# Fitting a nanobody to ribosomal protein uS9

How does a binder grip a surface where a greasy side chain lies among charged and polar ones? Water competes for every hydrogen bond, and a charge that attracts one neighbor may repel the next. The target here is the small ribosomal subunit protein uS9 from Planctomycetia. All structures and binding effects below are computed, not measured.

Target: MVAPKKDTLTGEALGTGRRKTSVARVRVRAGSGKVTINGRDLLHYFPRIEDQRNVLDALDLTGQREAVDVNIRVAGGGLTGQSGACKMGLARALISHNGELFGPLRDNNFLTRDSRMKERKKYGLRGARRGVQFSKR

Starting nanobody: QVQLVESGGGLVQAGDSLRLSCAASGRTSSLDAMGWFRQAPGKERERVASINFDTGRTDYADSVKGRFTISRDNAKRTLYLQMNTLKPEDTAVYYCAARDIDEKEYWGQGTQVTVSS

Predicted structure:
Amino acid sequence: MVAPKKDTLTGEALGTGRRKTSVARVRVRAGSGKVTINGRDLLHYFPRIEDQRNVLDALDLTGQREAVDVNIRVAGGGLTGQSGACKMGLARALISHNGELFGPLRDNNFLTRDSRMKERKKYGLRGARRGVQFSKR
Amino acid sequence: QVQLVESGGGLVQAGDSLRLSCAASGRTSSLDAMGWFRQAPGKERERVASINFDTGRTDYADSVKGRFTISRDNAKRTLYLQMNTLKPEDTAVYYCAARDIDEKEYWGQGTQVTVSS
Repeated sequence: MVAPKKDTLTGEALGTGRRKTSVARVRVRAGSGKVTINGRDLLHYFPRIEDQRNVLDALDLTGQREAVDVNIRVAGGGLTGQSGACKMGLARALISHNGELFGPLRDNNFLTRDSRMKERKKYGLRGARRGVQFSKR
Repeated sequence: QVQLVESGGGLVQAGDSLRLSCAASGRTSSLDAMGWFRQAPGKERERVASINFDTGRTDYADSVKGRFTISRDNAKRTLYLQMNTLKPEDTAVYYCAARDIDEKEYWGQGTQVTVSS
């Protein structure tokens, strides 16, 4: 069981996430869907859609997009590493907020620290040289 | 690395107002939240009010909403708690607390507030 963490000063649910040198501290509370990162709106802090998805996907998966407010302090590394740290930290904060969210978040790999060397290897191995599986695509 | 010193407590009558101050010194630029807590004899310490510095959001215990106001003066690095319409149930030792971005917590020694009937 993931141990729930609450902010002793504010009562907000806490989660910490790390990606390479990036560290994100995420606070979640009941709210209306505001997402603030280092004092800025999500879209202004992460202009790339892939980075925005790292924050929004957990909220969409768990049905929490309009039920909570999210506050993130993130430091270190580049924006891609920071968005990965935010993804993990938010998943942990959501579980601290509502433990029933653990199953969905775990089953969809929101608690995995690594962004998957396999994914890069898949593209390099399958797309470039193999070619036959697939199809498809 | 952060020191917090409360002041402004005392003995007042029900209905009076009182303003608590918390002077913060040391490496205060790394603080990301501050708040006031209180502990009455025989009871657990409870959060009274807090500010999240990143969002500016304030939170209050239900028992003090509408009567207490938390604020700060960045120039003086001072946190305030304005306590209006005090009740005997507000009697407690009031503590200032802060947290930095490394999640280290700092606590003051507390100041006694006593509200007589």

Numbering is sequential along each chain, not by an antibody scheme. The site combines a loop, including L9 and T10, with strands bearing E12, R27, R29, N71 and R73. Each mutant is compared with the template, the best design so far. Substitutions always refer to the binder.

## 1. S50F, D54T and R99L

S50 hydrogen-bonds to the backbone of target L9 and touches T10. D54 and R99 form salt bridges with target R73 and D7, though R99 also sits near R27. What follows from making all three less polar?

Prediction: Binding is greatly reduced, and no reliable pose emerges. Lost polar contacts may be responsible, but the substitutions cannot be separated.

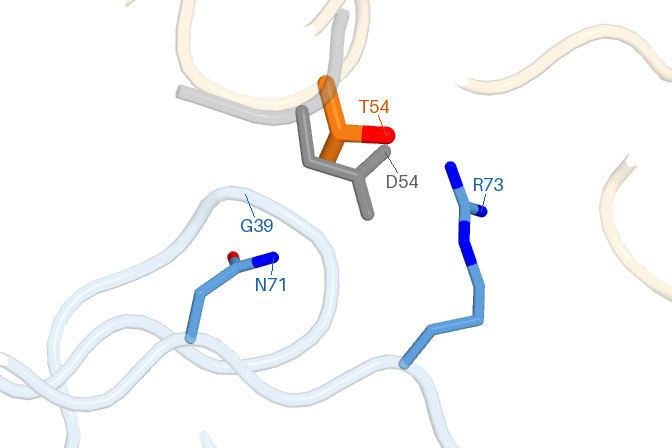
D54T laid onto the earlier pose near target G39, N71 and R73, with the old side chain gray, the new orange and target residues blue. Throughout, dashed lines are the polar contacts of just the one model drawn; the text counts only contacts that most of the models share.

## 2. M34Y, N52T and A97Q

M34 grazes target L9, A97 rests against it, and N52 brushes E12, R27 and N71. Is there room for larger residues near the leucine?

Prediction: Binding is reduced, with the docking uncertain. Crowding around L9 is one possible cause.

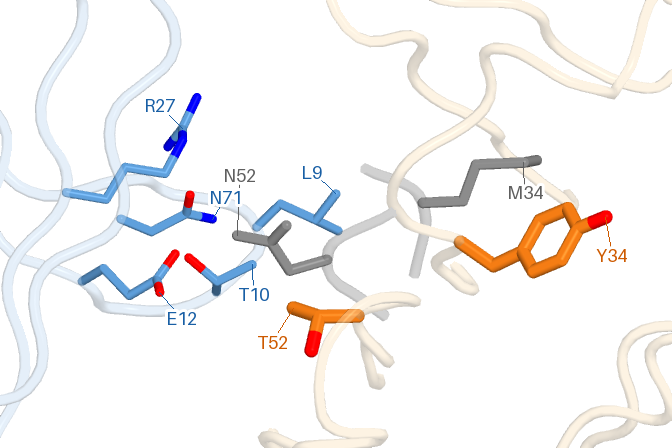
N52T and M34Y with target L9, T10, E12, R27 and N71.

## 3. M34I and D54H

M34 lies at the edge of target L9, while D54 pairs with R73. How do a branched chain and an imidazole fare?

Prediction: The mutant shows reduced binding and no dependable pose. Histidine lacks aspartate's negative charge, which may matter beside arginine.

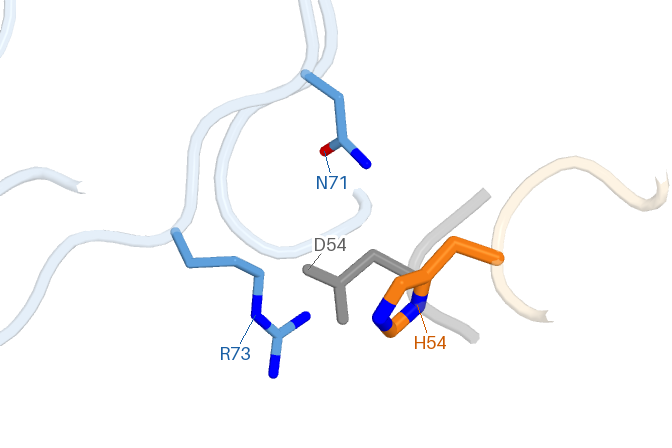
D54H beside target N71 and R73.

## 4. T55S and E103D

T55 touches target N71, and E103 forms a salt bridge with R25. What does trimming a carbon from each do?

Prediction: It reduces binding and leaves the placement unclear. The shorter side chains may fall short of their partners.

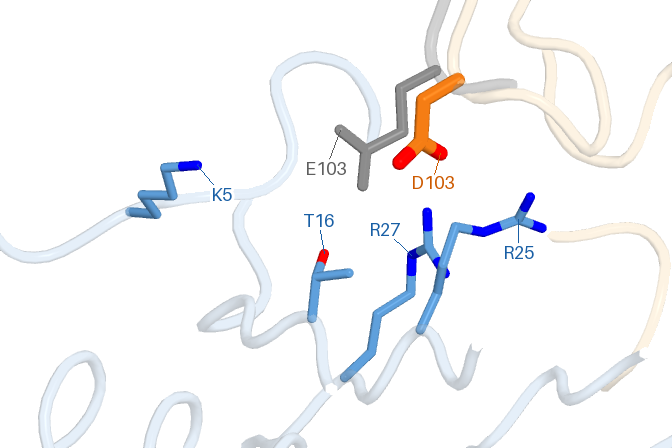
E103D with target K5, T16, R25 and R27.

## 5. I101V and E105D

I101 makes a backbone hydrogen bond to target R25. E105 hydrogen-bonds to T8 and lies against L9. Does length matter here?

Prediction: Binding is reduced, and the complex cannot be placed with confidence. Valine keeps the same backbone groups, so lost reach at 105 is a plausible but untested explanation.

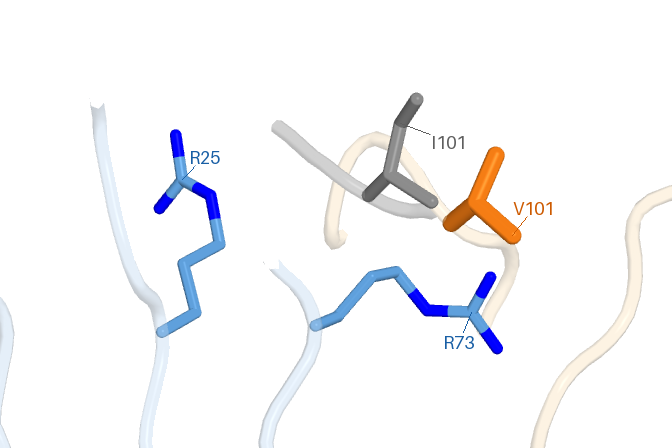
I101V near target R25 and R73.

## 6. R99E and E105M

R99 sits between target D7 and R27, with E105 beside T8 and L9. What if one charge is reversed and the other removed?

Prediction: Reduced binding results, without a trustworthy pose. Glutamate could repel D7, though methionine's share is unknown.

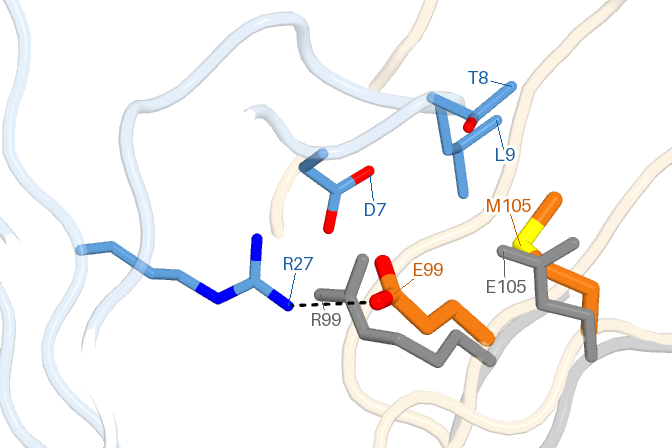
R99E and E105M with target D7, T8, L9 and R27.

## 7. R57M and A98F

R57 pairs with target D69 but lies near the like-charged R29. A98 only skims L9. How does the site receive hydrophobic replacements?

Prediction: Binding is reduced and no clear arrangement appears. Methionine removes both an attraction and a repulsion, and phenylalanine may be too bulky.

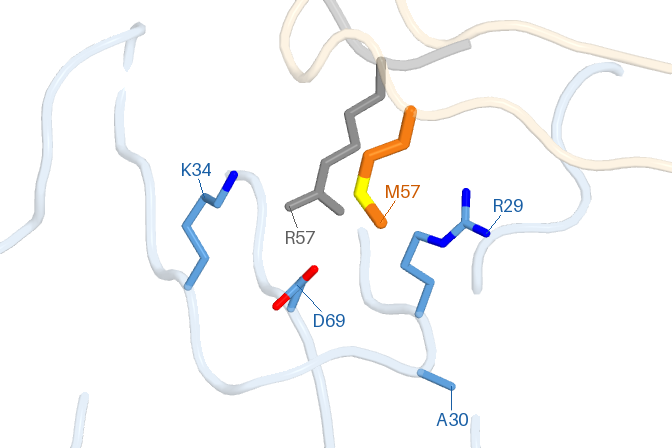
R57M near target R29, A30, K34 and D69.

## 8. G35N and R99Q

G35 has only glancing contact with target L9, and R99 bridges to D7. What do neutral amides offer?

Prediction: This pair reduces binding, leaving the pose unresolved. A side chain at 35 may intrude on the leucine's space.

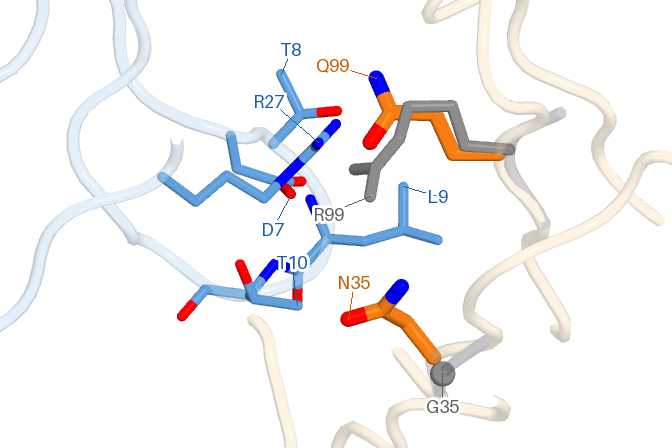
R99Q and G35N laid onto the earlier pose with target D7, T8, L9, T10 and R27.

## 9. I101Y and D102Q

In CDR3, I101 bonds to target R25 through its backbone, and D102 hardly reaches that residue. What do a ring and an amide change?

Prediction: Binding is improved, and both substitutions enter the template. Y101 lies against target R73 and hydrogen-bonds to it, while Q102 finds no lasting partner. Tyrosine's affinity for arginine may help, as may the loss of charge at 102.

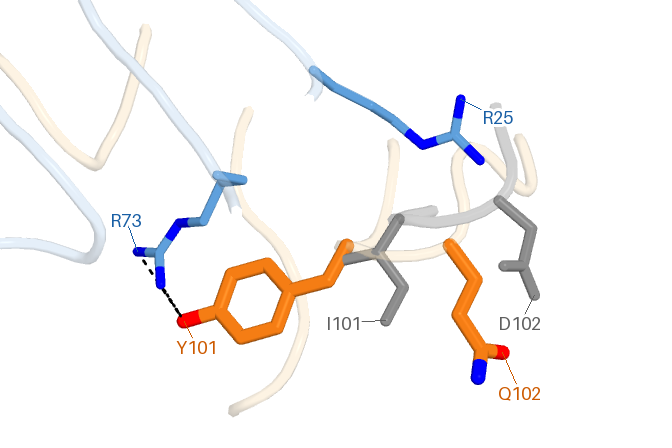
I101Y and D102Q with target R25 and R73.

## 10. D54S and R57Q

D54 pairs with target R73, while R57 pairs with D69 and presses against R29. What happens when both become neutral?

Prediction: Binding is sharply reduced, with no convincing pose. Relief from the repulsion with R29 apparently cannot repay the lost salt bridges.

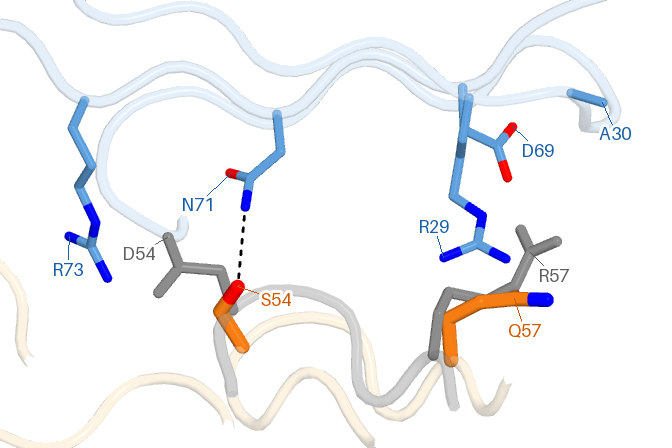
R57Q and D54S with target R29, A30, D69, N71 and R73.

## 11. T55D and R57Y

T55 touches target N71, and R57 still faces R29 and D69. How do an acid and a ring compare?

Prediction: The pair improves binding and is carried forward. D55 takes over from binder D59 in bridging to target R29, despite nearby E12, and Y57 covers E12 and R29. Binder R47 gains contact with L9 as E105 loses it. The more negative CDR2 probably suits R29.

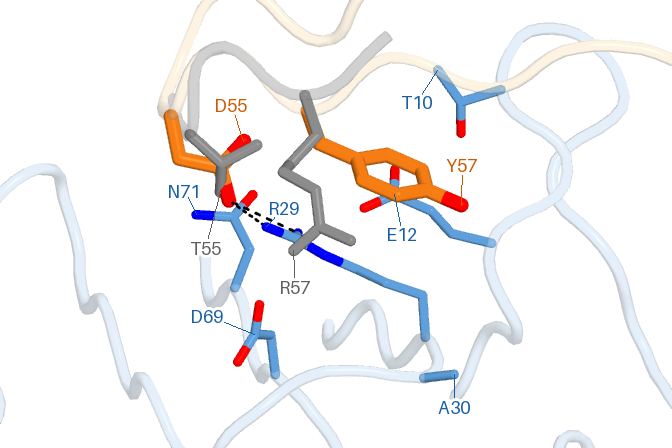
R57Y and T55D with target T10, E12, R29, A30, D69 and N71.

## 12. S50F and Y57R

S50 bonds to the backbone of target L9, and Y57 rests on E12 and R29. What if arginine returns alongside a bulkier residue at 50?

Prediction: Binding is reduced. F50 touches T10 but loses the hydrogen bond. R57 pairs with E12 yet crowds R29, whose bridge to D55 disappears. These losses seem to outweigh new bonds from binder R47 to the loop's backbone.

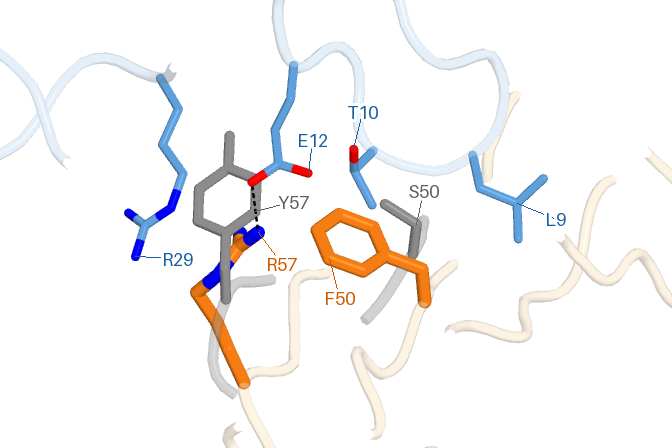
Y57R and S50F with target L9, T10, E12 and R29.

## 13. N52K, Q102D and E105M

N52 now hydrogen-bonds to target E12, and E105 to T8. Q102 has no regular partner. What does redistributing charge do?

Prediction: Binding is improved, making this the template. K52 touches T10 and forms a salt bridge with E12, although R29 is close. M105 meets L9, and D102 remains unengaged. The new contacts may offset the loss of D54's bridge to R73. E105M also appeared in mutant 6, so context matters.

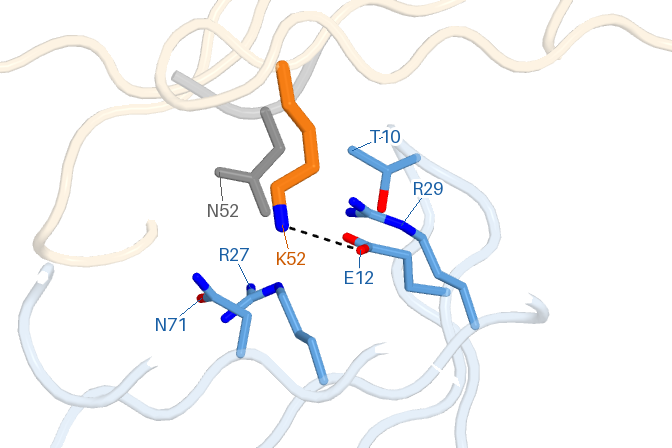
N52K among target T10, E12, R27, R29 and N71.

## 14. D32F, S50D and R99H

D32 pairs with target R73, S50 bonds to L9's backbone, and R99 pairs with D7. Can rings and a relocated acid serve instead?

Prediction: Binding is greatly reduced. F32 leans on R27, D50 touches T10, and H99 contacts D7 and L9. Losing the R73 bridge and the backbone bond, while putting a charge beside the loop, probably costs more than these contacts return.

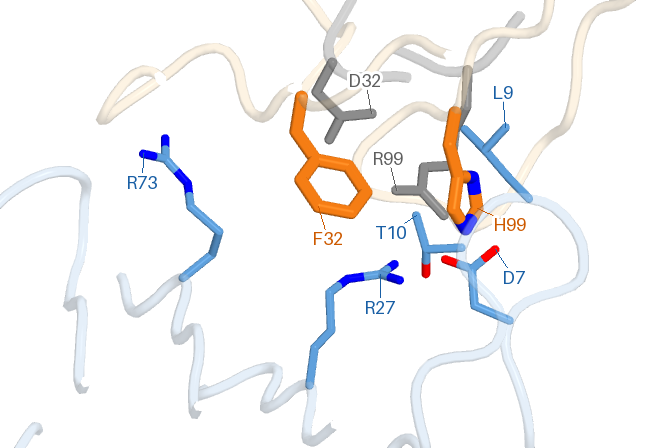
R99H and D32F with target D7, L9, T10, R27 and R73.

## 15. Y57E and R99L

Y57 lies across target E12 and R29, and R99 remains between D7 and R27. How do glutamate and leucine compare?

Prediction: Strongly reduced binding comes with an undetermined pose. E57 gives up the ring and may repel E12, but leucine could also contribute.

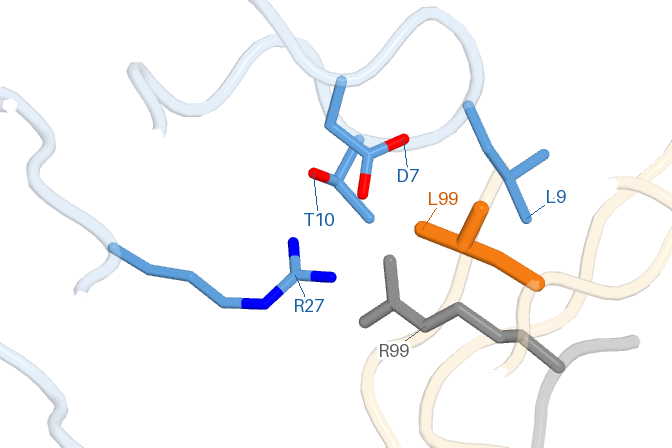
R99L with target D7, L9, T10 and R27.

## 16. K52L, R99S and Y101I

K52 and R99 pair with target E12 and D7, but each also neighbors an arginine. Y101 rests on R73. What follows from replacing all three?

Prediction: Binding is improved, and the template takes all three. L52 nestles against T10 and R27, S99 just brushes L9, and I101 makes no persistent contact. Binder D32 replaces E103 in pairing with R27, D54 regains R73, and R47 bonds to L9's backbone. Shedding positive charge may let the acids settle against the arginines.

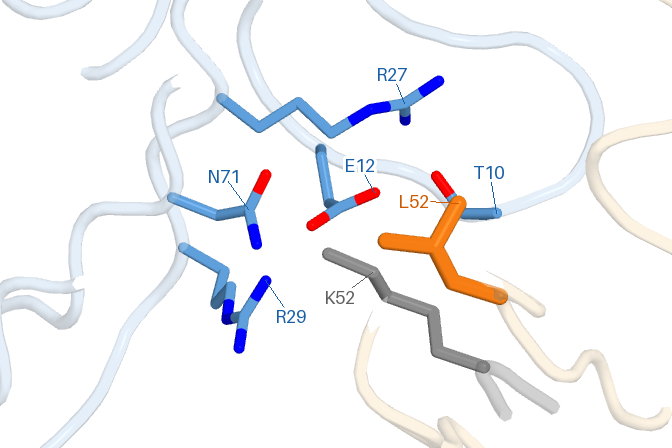
K52L among target T10, E12, R27, R29 and N71.

## 17. L52I, D54E and D59Q

L52 touches target T10 and R27, D54 engages N71 and R73, and D59 grazes T10. How much do such similar replacements matter?

Prediction: Binding is markedly reduced. I52 contacts E12 instead of R27, E54 keeps N71 but loses R73, and Q59 stays peripheral. The D32–R27 bridge and the D55–N71 bond also vanish, suggesting that this network depends on exact shape.

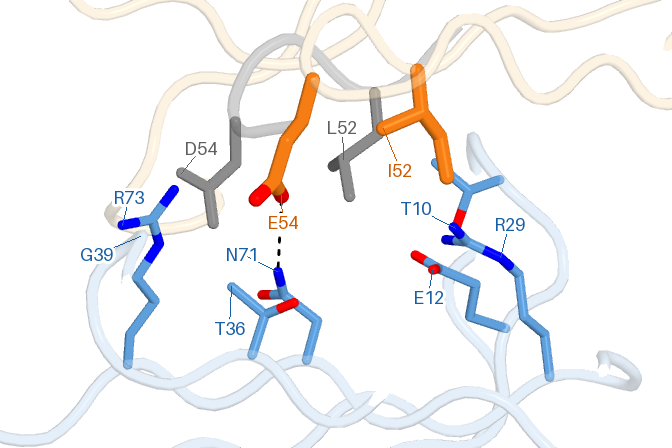
L52I and D54E with target T10, E12, R29, T36, G39, N71 and R73.

## What the target wants

The best design is mutant 16, with a confidently modelled interface and predicted binding far better than at the start. Its net substitutions are N52L, T55D, R57Y, R99S and E105M.

Final nanobody: QVQLVESGGGLVQAGDSLRLSCAASGRTSSLDAMGWFRQAPGKERERVASILFDDGYTDYADSVKGRFTISRDNAKRTLYLQMNTLKPEDTAVYYCAASDIDEKMYWGQGTQVTVSS

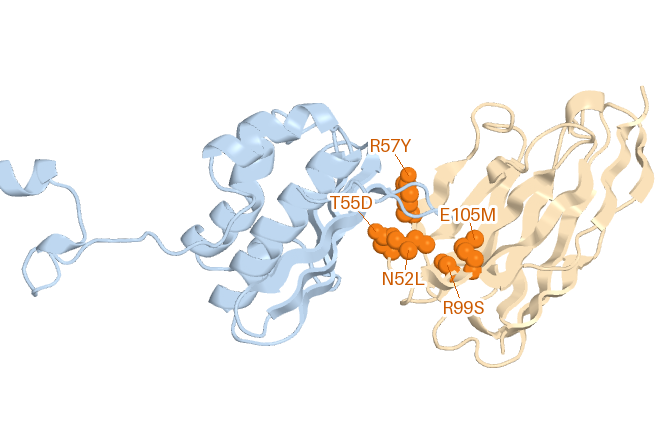
The final complex, with the target pale blue, the binder pale orange and side chains that differ from the start as orange spheres.

The predictions favor enclosing target L9 with binder A33, F37 and R47, while R47 and a small S50 hydrogen-bond to its backbone. They also favor acids opposite the target's positive charges: D32 for R27, D54 for R73, D55 for R29 and E103 for K5, with D54 and D55 also bonding to N71. Uncharged packing completes the interface, with leucine at 52 against T10 and R27, and tyrosine at 57 across E12 and R29.

Because substitutions came in groups, the cautions are inferences. The predictions argue against bulk or charge at 50, crowding L9 from 34, 35, 97 or 98, and replacing D54, even with glutamate. At 99, serine is the only replacement found in an improved mutant. Positive charges beside the target's arginines appear best avoided, even when they offer a salt bridge to a nearby acid.